# Mutating a minibinder against a NIPSNAP domain-containing protein

The target is a NIPSNAP domain-containing protein with this sequence: MSQYQLRVYTLRSPEALVAYENIWSQHIPGMAKHRITTHGVWTVPAAPGSEEPQLYALVSYRDADDVQERLEAYLSSPEFRADMEGFDISQIVGVAESVLTPTADSPLR

The starting minibinder has this sequence: MKELKRLLRELARAIDNGDEKEALRAYRQIARIFEENEPYYRESFLQGELPPDDGLSPEEREILEEYFRLAFFAYMTFKELNQ

All structures and binding effects described here are computed predictions, and none has been measured in an experiment.

1. What is L24V predicted to do to binding? Improve it. The starting design has no reliable modelled position on the target, but with valine in its second helix the binder settles into place, with V24 resting against target E72. The shorter side chain may fit more easily beside this target helix. L24V is kept, and this variant becomes the parent, the best design so far and the basis for the next mutation.

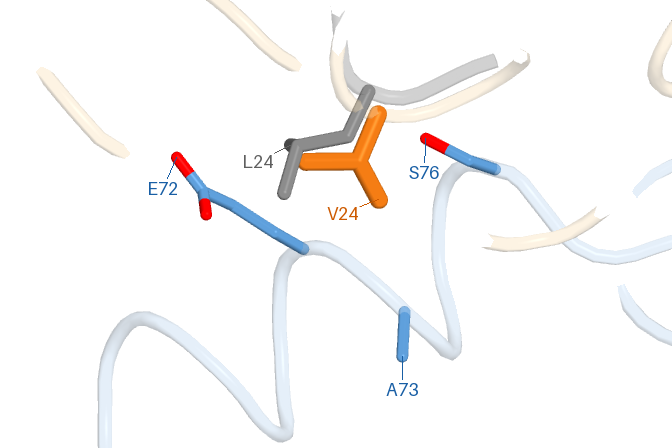
L24V near target E72, A73 and S76, with the old side chain in gray, the new one in orange and the target's residues in blue. Here and below, any dashes link polar atoms that lie close in one sampled model; the discussion ignores those that don't recur across predictions.

2. Does F45Y show enhanced affinity over the parent? Yes, predicted affinity rises. In the binder's third helix, F45 lies against target I89 and S90. Tyrosine keeps that packing and adds hydrogen bonds to the backbone of target I89 and I92. Elsewhere, binder A74 loses contact with target L75, but a hydroxyl that ties the ring to the target's main chain seems to outweigh that loss. The parent now carries L24V/F45Y.

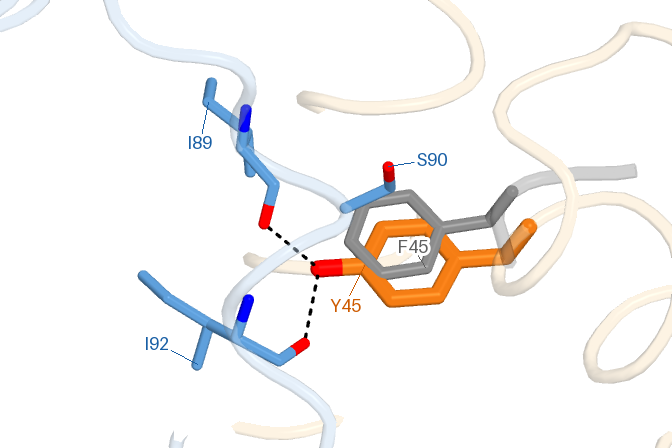
F45Y beside target I89, S90 and I92.

3. Does the L81V variant gain or lose affinity for the target? Neither, according to the prediction. L81, near the end of the binder's fourth helix, touches target Q68 and E97, while the shorter valine reaches only E97. The contact with Q68 therefore appears to add little. The parent keeps its leucine.

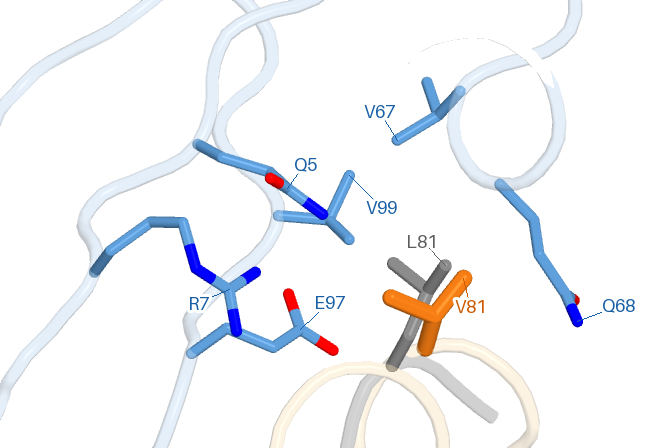
L81V among target Q5, R7, V67, Q68, E97 and V99.

4. Should we worry that G48H might hurt binding? Yes, binding is predicted to worsen. G48 sits in a binder loop and only grazes target S90. Histidine packs against target D88 and forms a hydrogen bond with it, so the contacts alone don't explain the decline. Glycine can adopt backbone angles that other residues find costly, and the loop may depend on that freedom. G48 stays.

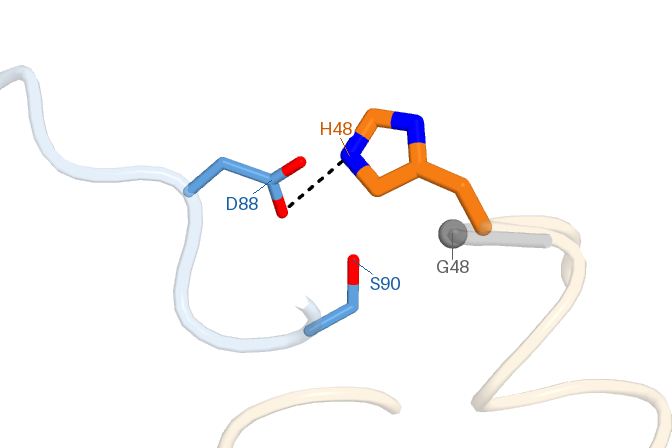
G48H with target D88 and S90.

5. Does Y45S affect how the binder holds the target? It seems to: predicted binding weakens sharply. The parent's Y45 packs against target I89 and S90 and bonds to the backbone of I89 and I92, whereas the serine variant cannot be placed on the target with confidence. Serine also has a hydroxyl, but it is probably too short to reach the same partners, and it has no ring to pack. The mutation is dropped.

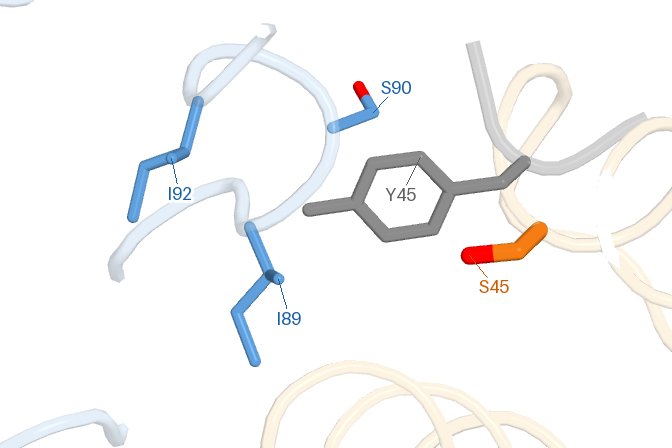
Y45S with target I89, S90 and I92.

6. What verdict describes the predicted effect of G48L? Decline, and a steep one. With glycine the binder loop brushes target S90, and with leucine the complex has no dependable modelled arrangement. Both a polar ring and a hydrophobic branch have now fared worse here, which suggests that the loop needs either glycine's flexibility or its small size. The parent is unchanged.

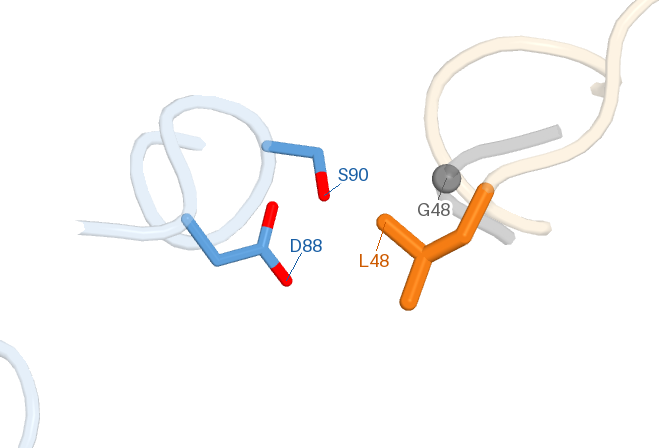
G48L near target D88 and S90.

7. Does Y45R bind more tightly than the parent? No, its computed affinity is greatly diminished. Tyrosine's hydrogen bonds to the backbone of target I89 and I92 give way to a binder whose position is uncertain. Arginine is long and donates hydrogen bonds readily, but it is also flexible and charged, and probably cannot stand in for a rigid ring against target I89 and S90. Y45 stays.

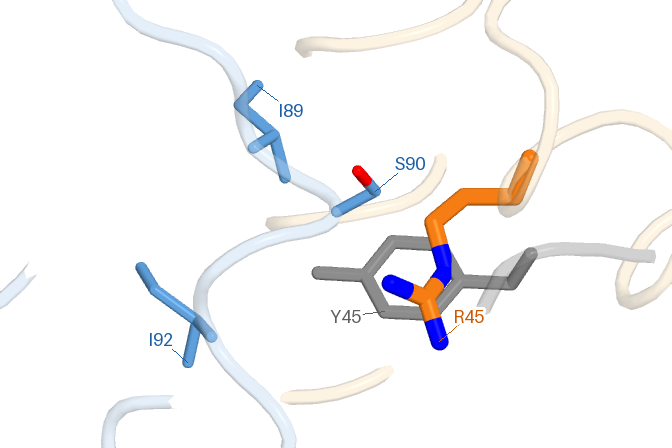
Y45R alongside target I89, S90 and I92.

8. Is affinity gained or lost with F73W? A great deal is predicted to be lost. F73, on the binder's fourth helix, nestles among target Y9, F80, I89, I92 and V95, a largely hydrophobic pocket. Tryptophan keeps F80, I89 and I92 and picks up L75, but gives up Y9 and V95. Binder T77 also loses target L71, and binder E80 loses target A96. The larger ring seems to sit differently and disturb the packing further along the helix, so F73 is retained.

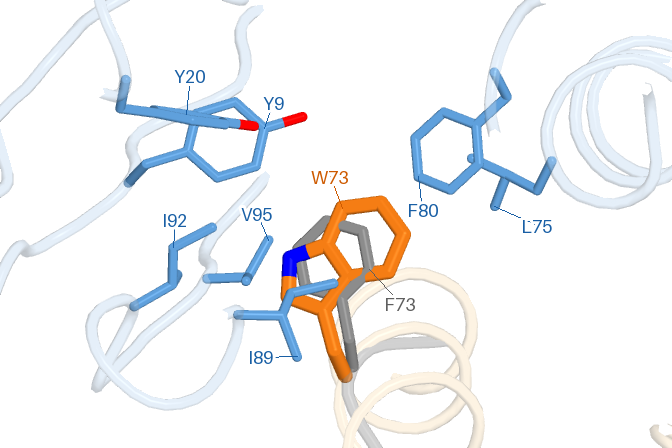
F73W among target Y9, Y20, L75, F80, I89, I92 and V95.

9. Is there reason to fear that M76R might wreck binding? Yes, binding is expected to be much worse. M76, also on the binder's fourth helix, lies against V95 on a target strand, and the arginine variant has no convincing docked position. Both side chains are long and flexible, so the likely trouble is a bulky charged tip arriving at a nonpolar contact. The parent keeps methionine.

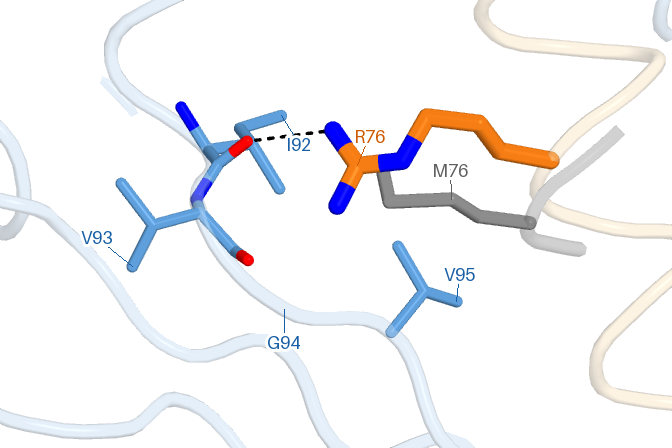
M76R beside target I92, V93, G94 and V95.

10. Does L70A make a difference to binding? It doesn't appear to in the prediction. Leucine on the binder's fourth helix rests against target F80, while alanine only skims target I89, and binder T77 loses its contact with target L71. Although L70 touches the same hydrophobic patch as binder F73, its bulk seems dispensable. With nothing gained, the mutation is not carried forward.

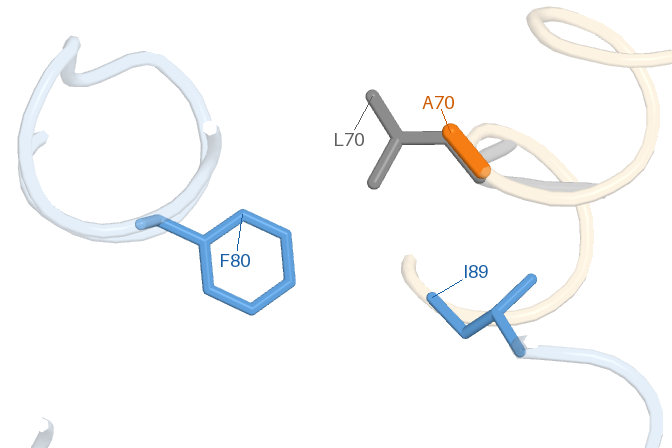
L70A with target F80 and I89.

11. What is the modelled consequence of Y45W? Decline, by a wide margin. Tyrosine sits against target I89 and S90, but with tryptophan no binding arrangement emerges clearly. An aromatic ring alone is apparently not enough. Tryptophan is wider than either phenylalanine or tyrosine, and it lacks the hydroxyl that reaches the backbone of target I89 and I92. The parent stays as it is.

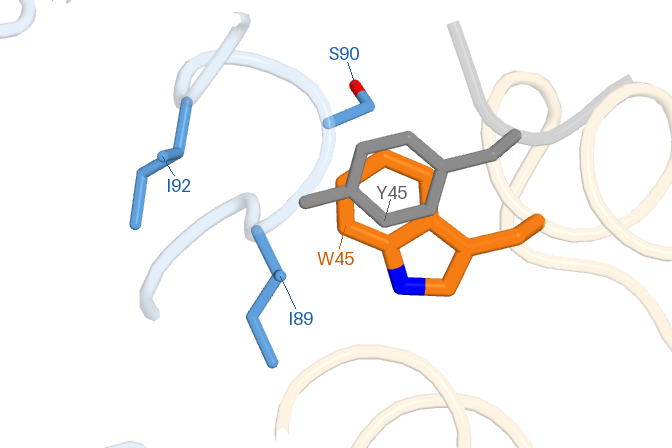
Y45W near target I89, S90 and I92.

12. Does E65R enhance affinity relative to the parent? No, predicted affinity is diminished. Neither glutamate nor arginine makes lasting contact with the target from this spot on the binder's fourth helix, so the contacts offer no explanation. Reversing the charge could upset the binder's own helix or its longer-range electrostatics, though that is conjecture. E65 is kept.

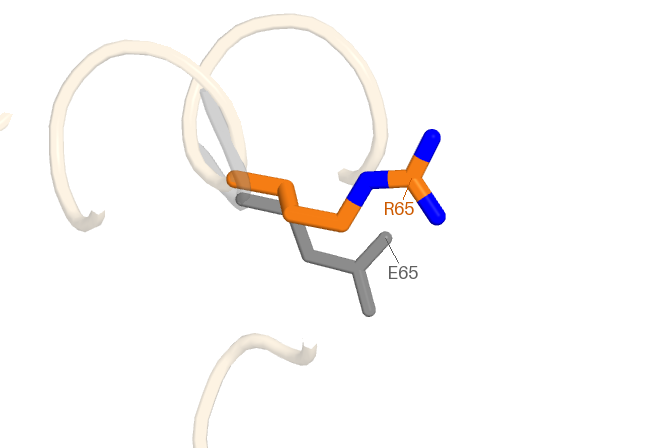
E65R on the binder, with no target residue close enough to be drawn.

13. Does T77Y gain affinity or lose it? It is predicted to lose affinity. Threonine on the binder's fourth helix touches target L71, and tyrosine extends that contact to target R7, L75 and V95. Touching more of the target does not guarantee a better fit. The large ring may crowd a space that suits a small side chain, or bury its hydroxyl without a partner. T77 remains.

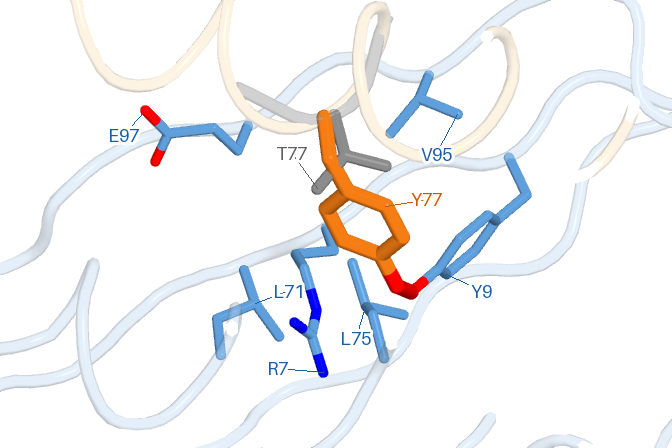
T77Y among target R7, Y9, L71, L75, V95 and E97.

14. Should Y67N make us nervous about binding? No, it seems to leave predicted binding alone. Y67, on the binder's fourth helix, both packs against target R81 and forms a hydrogen bond with it. Asparagine gives up the packing but keeps a hydrogen bond, which suggests that the ring adds little here and a smaller polar group will do. The parent keeps Y67.

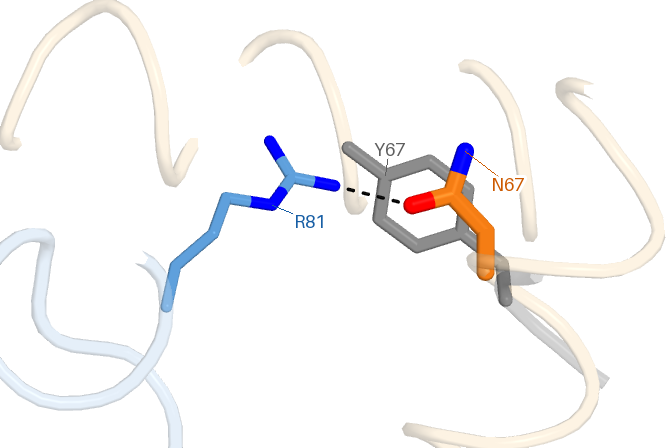
Y67N beside target R81.

15. Does Y45E change how well the binder binds? It seems to: modelled binding becomes far weaker. Where tyrosine bonds to the backbone of target I89 and I92, glutamate leaves the binder without a trustworthy placement. A charged carboxylate cannot donate a hydrogen bond to a backbone carbonyl, and it is probably a poor substitute for a ring against target I89. The mutation is set aside.

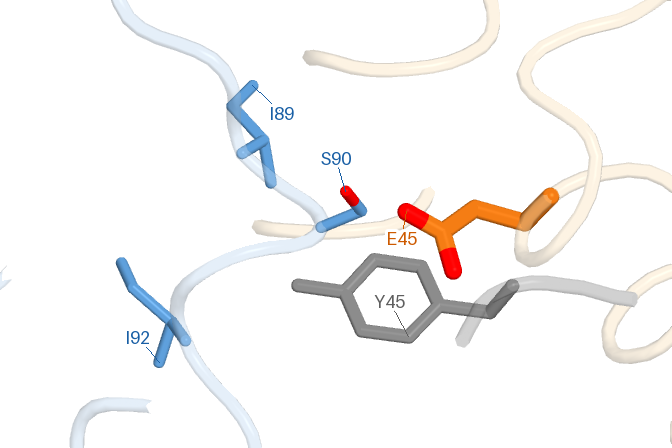
Y45E with target I89, S90 and I92.

16. Which word sums up the predicted effect of I15L? Improvement, and a large one. I15, in the binder's first helix, packs against target R81. Leucine keeps that contact and also reaches target S76, while its backbone gains a hydrogen bond to R81. Binder F78 loses touch with target Q68. The two side chains are isomers, but leucine branches further from the backbone and generally suits helices better, which may let this helix settle more snugly on the target. I15L joins L24V/F45Y in the parent.

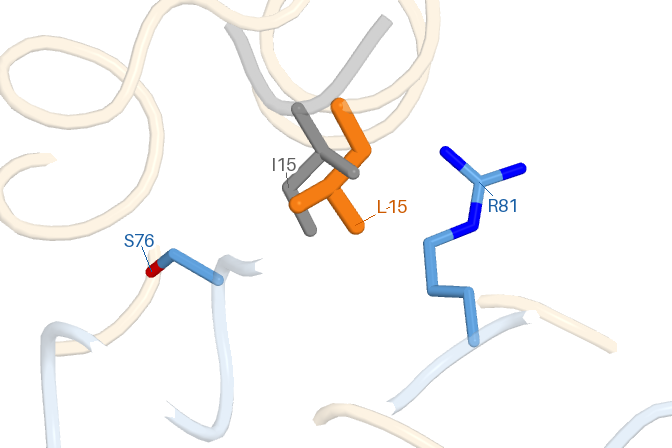
I15L near target S76 and R81.

17. Does R42D have higher affinity than this new parent? No, its expected affinity is far lower. R42, in the binder's third helix, forms a hydrogen bond to the backbone of V93 on a target strand. With aspartate, the binder's position becomes uncertain. Aspartate is much shorter, oppositely charged and unable to donate that bond, so it probably removes an important tether. R42 stays.

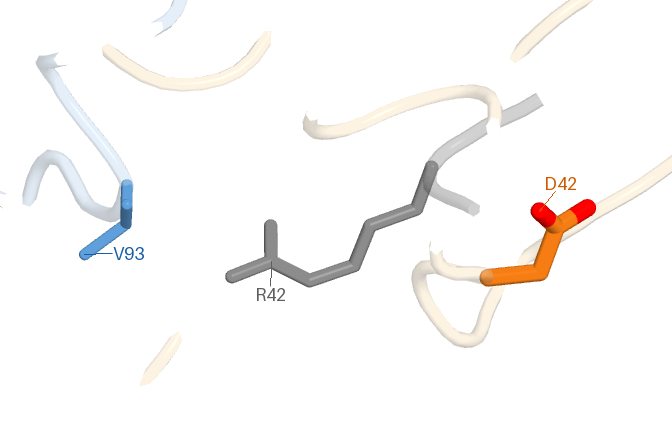
R42D near target V93, with the variant laid onto the parent's pose.

18. Should we be concerned that L11F could harm binding? Yes, it is predicted to weaken it. Neither residue keeps steady contact with the target from this site in the binder's first helix, but other contacts shift. Binder F78 regains target Q68, while binder Y27 loses its hydrogen bond to the backbone of target L75 and its packing against L75 and S76. The bigger side chain may alter the packing between the binder's helices and pull Y27 out of place. L11 is retained.

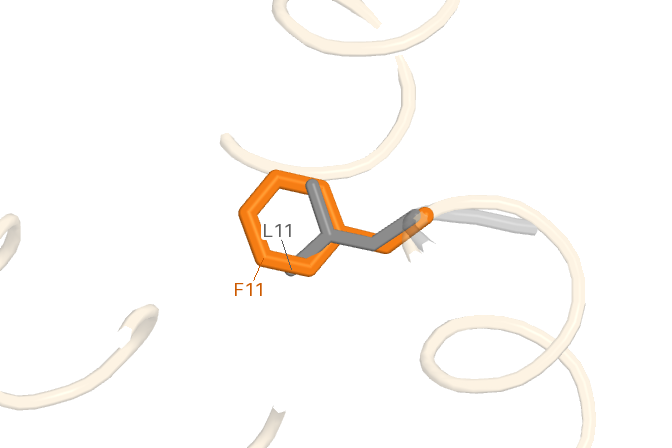
L11F on the binder, with no target residue near enough to be shown.

19. Does N82E gain or lose affinity for the target? Neither, as computed affinity is about the same. N82, at the end of the binder's fourth helix, makes only glancing contact with target Q68, and glutamate makes no lasting contact at all. The position seems too peripheral for the added charge to matter, and the parent keeps N82.

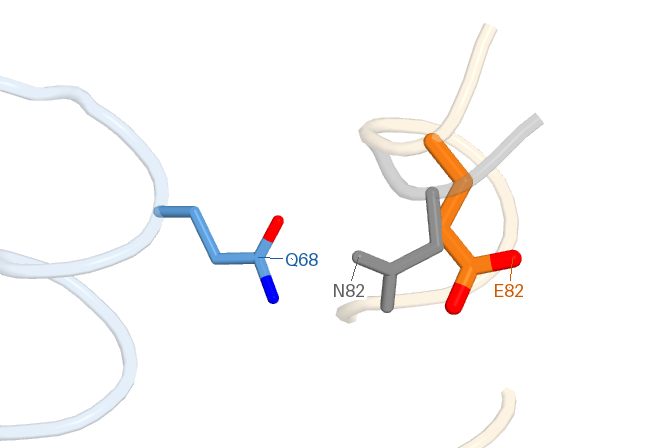
N82E near target Q68.

The best design overall is I15L/L24V/F45Y, which has a confidently modelled interface and is predicted to bind far better than the start. Its sequence is: MKELKRLLRELARALDNGDEKEAVRAYRQIARIFEENEPYYRESYLQGELPPDDGLSPEEREILEEYFRLAFFAYMTFKELNQ

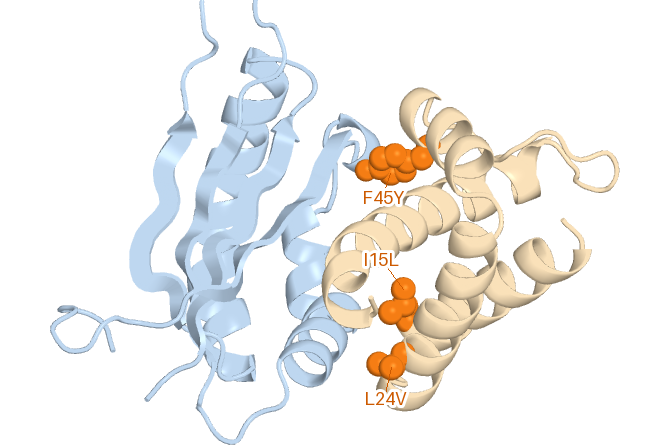
The whole final complex, with the target in pale blue, the binder in pale orange and the side chains changed by I15L/L24V/F45Y as orange spheres.

So what does this target want from a binder? The predictions favor a close hydrophobic fit along the binder's fourth helix. Phenylalanine at binder position 73 suits the pocket formed by target Y9, F80, I89, I92 and V95 much better than tryptophan does. Nearby, they favor nonpolar M76 against target V95 and a small residue such as threonine at binder position 77. Binder F78 extends this surface across target L71, E72 and L75, although no step tests it.

They also favor hydrogen bonds to the target's backbone. Tyrosine at binder position 45 combines a ring for packing with a hydroxyl that reaches target I89 and I92. Phenylalanine is the runner-up, and serine, arginine, tryptophan and glutamate all fall far behind tyrosine. At binder position 42, a long donor such as arginine reaches the backbone of target V93.

Against the target's helices, modest changes of shape count. The predictions prefer leucine at binder position 15, beside target S76 and R81, and valine at position 24, beside target E72. The final model also has salt bridges from binder D16, R28 and R69 to target R81, E72 and D88 respectively, though their separate contributions are untested. Binder positions 67, 70, 81 and 82 each tolerate the one substitution tried.

The predictions argue against extra bulk at binder positions 11, 73 and 77, a charge at 45 or 76, charge reversal at 42 or 65, and replacing the loop glycine at 48. Overall they favor side chains that fit the available space and preserve the binder's own shape, even where a larger one would touch more of the target.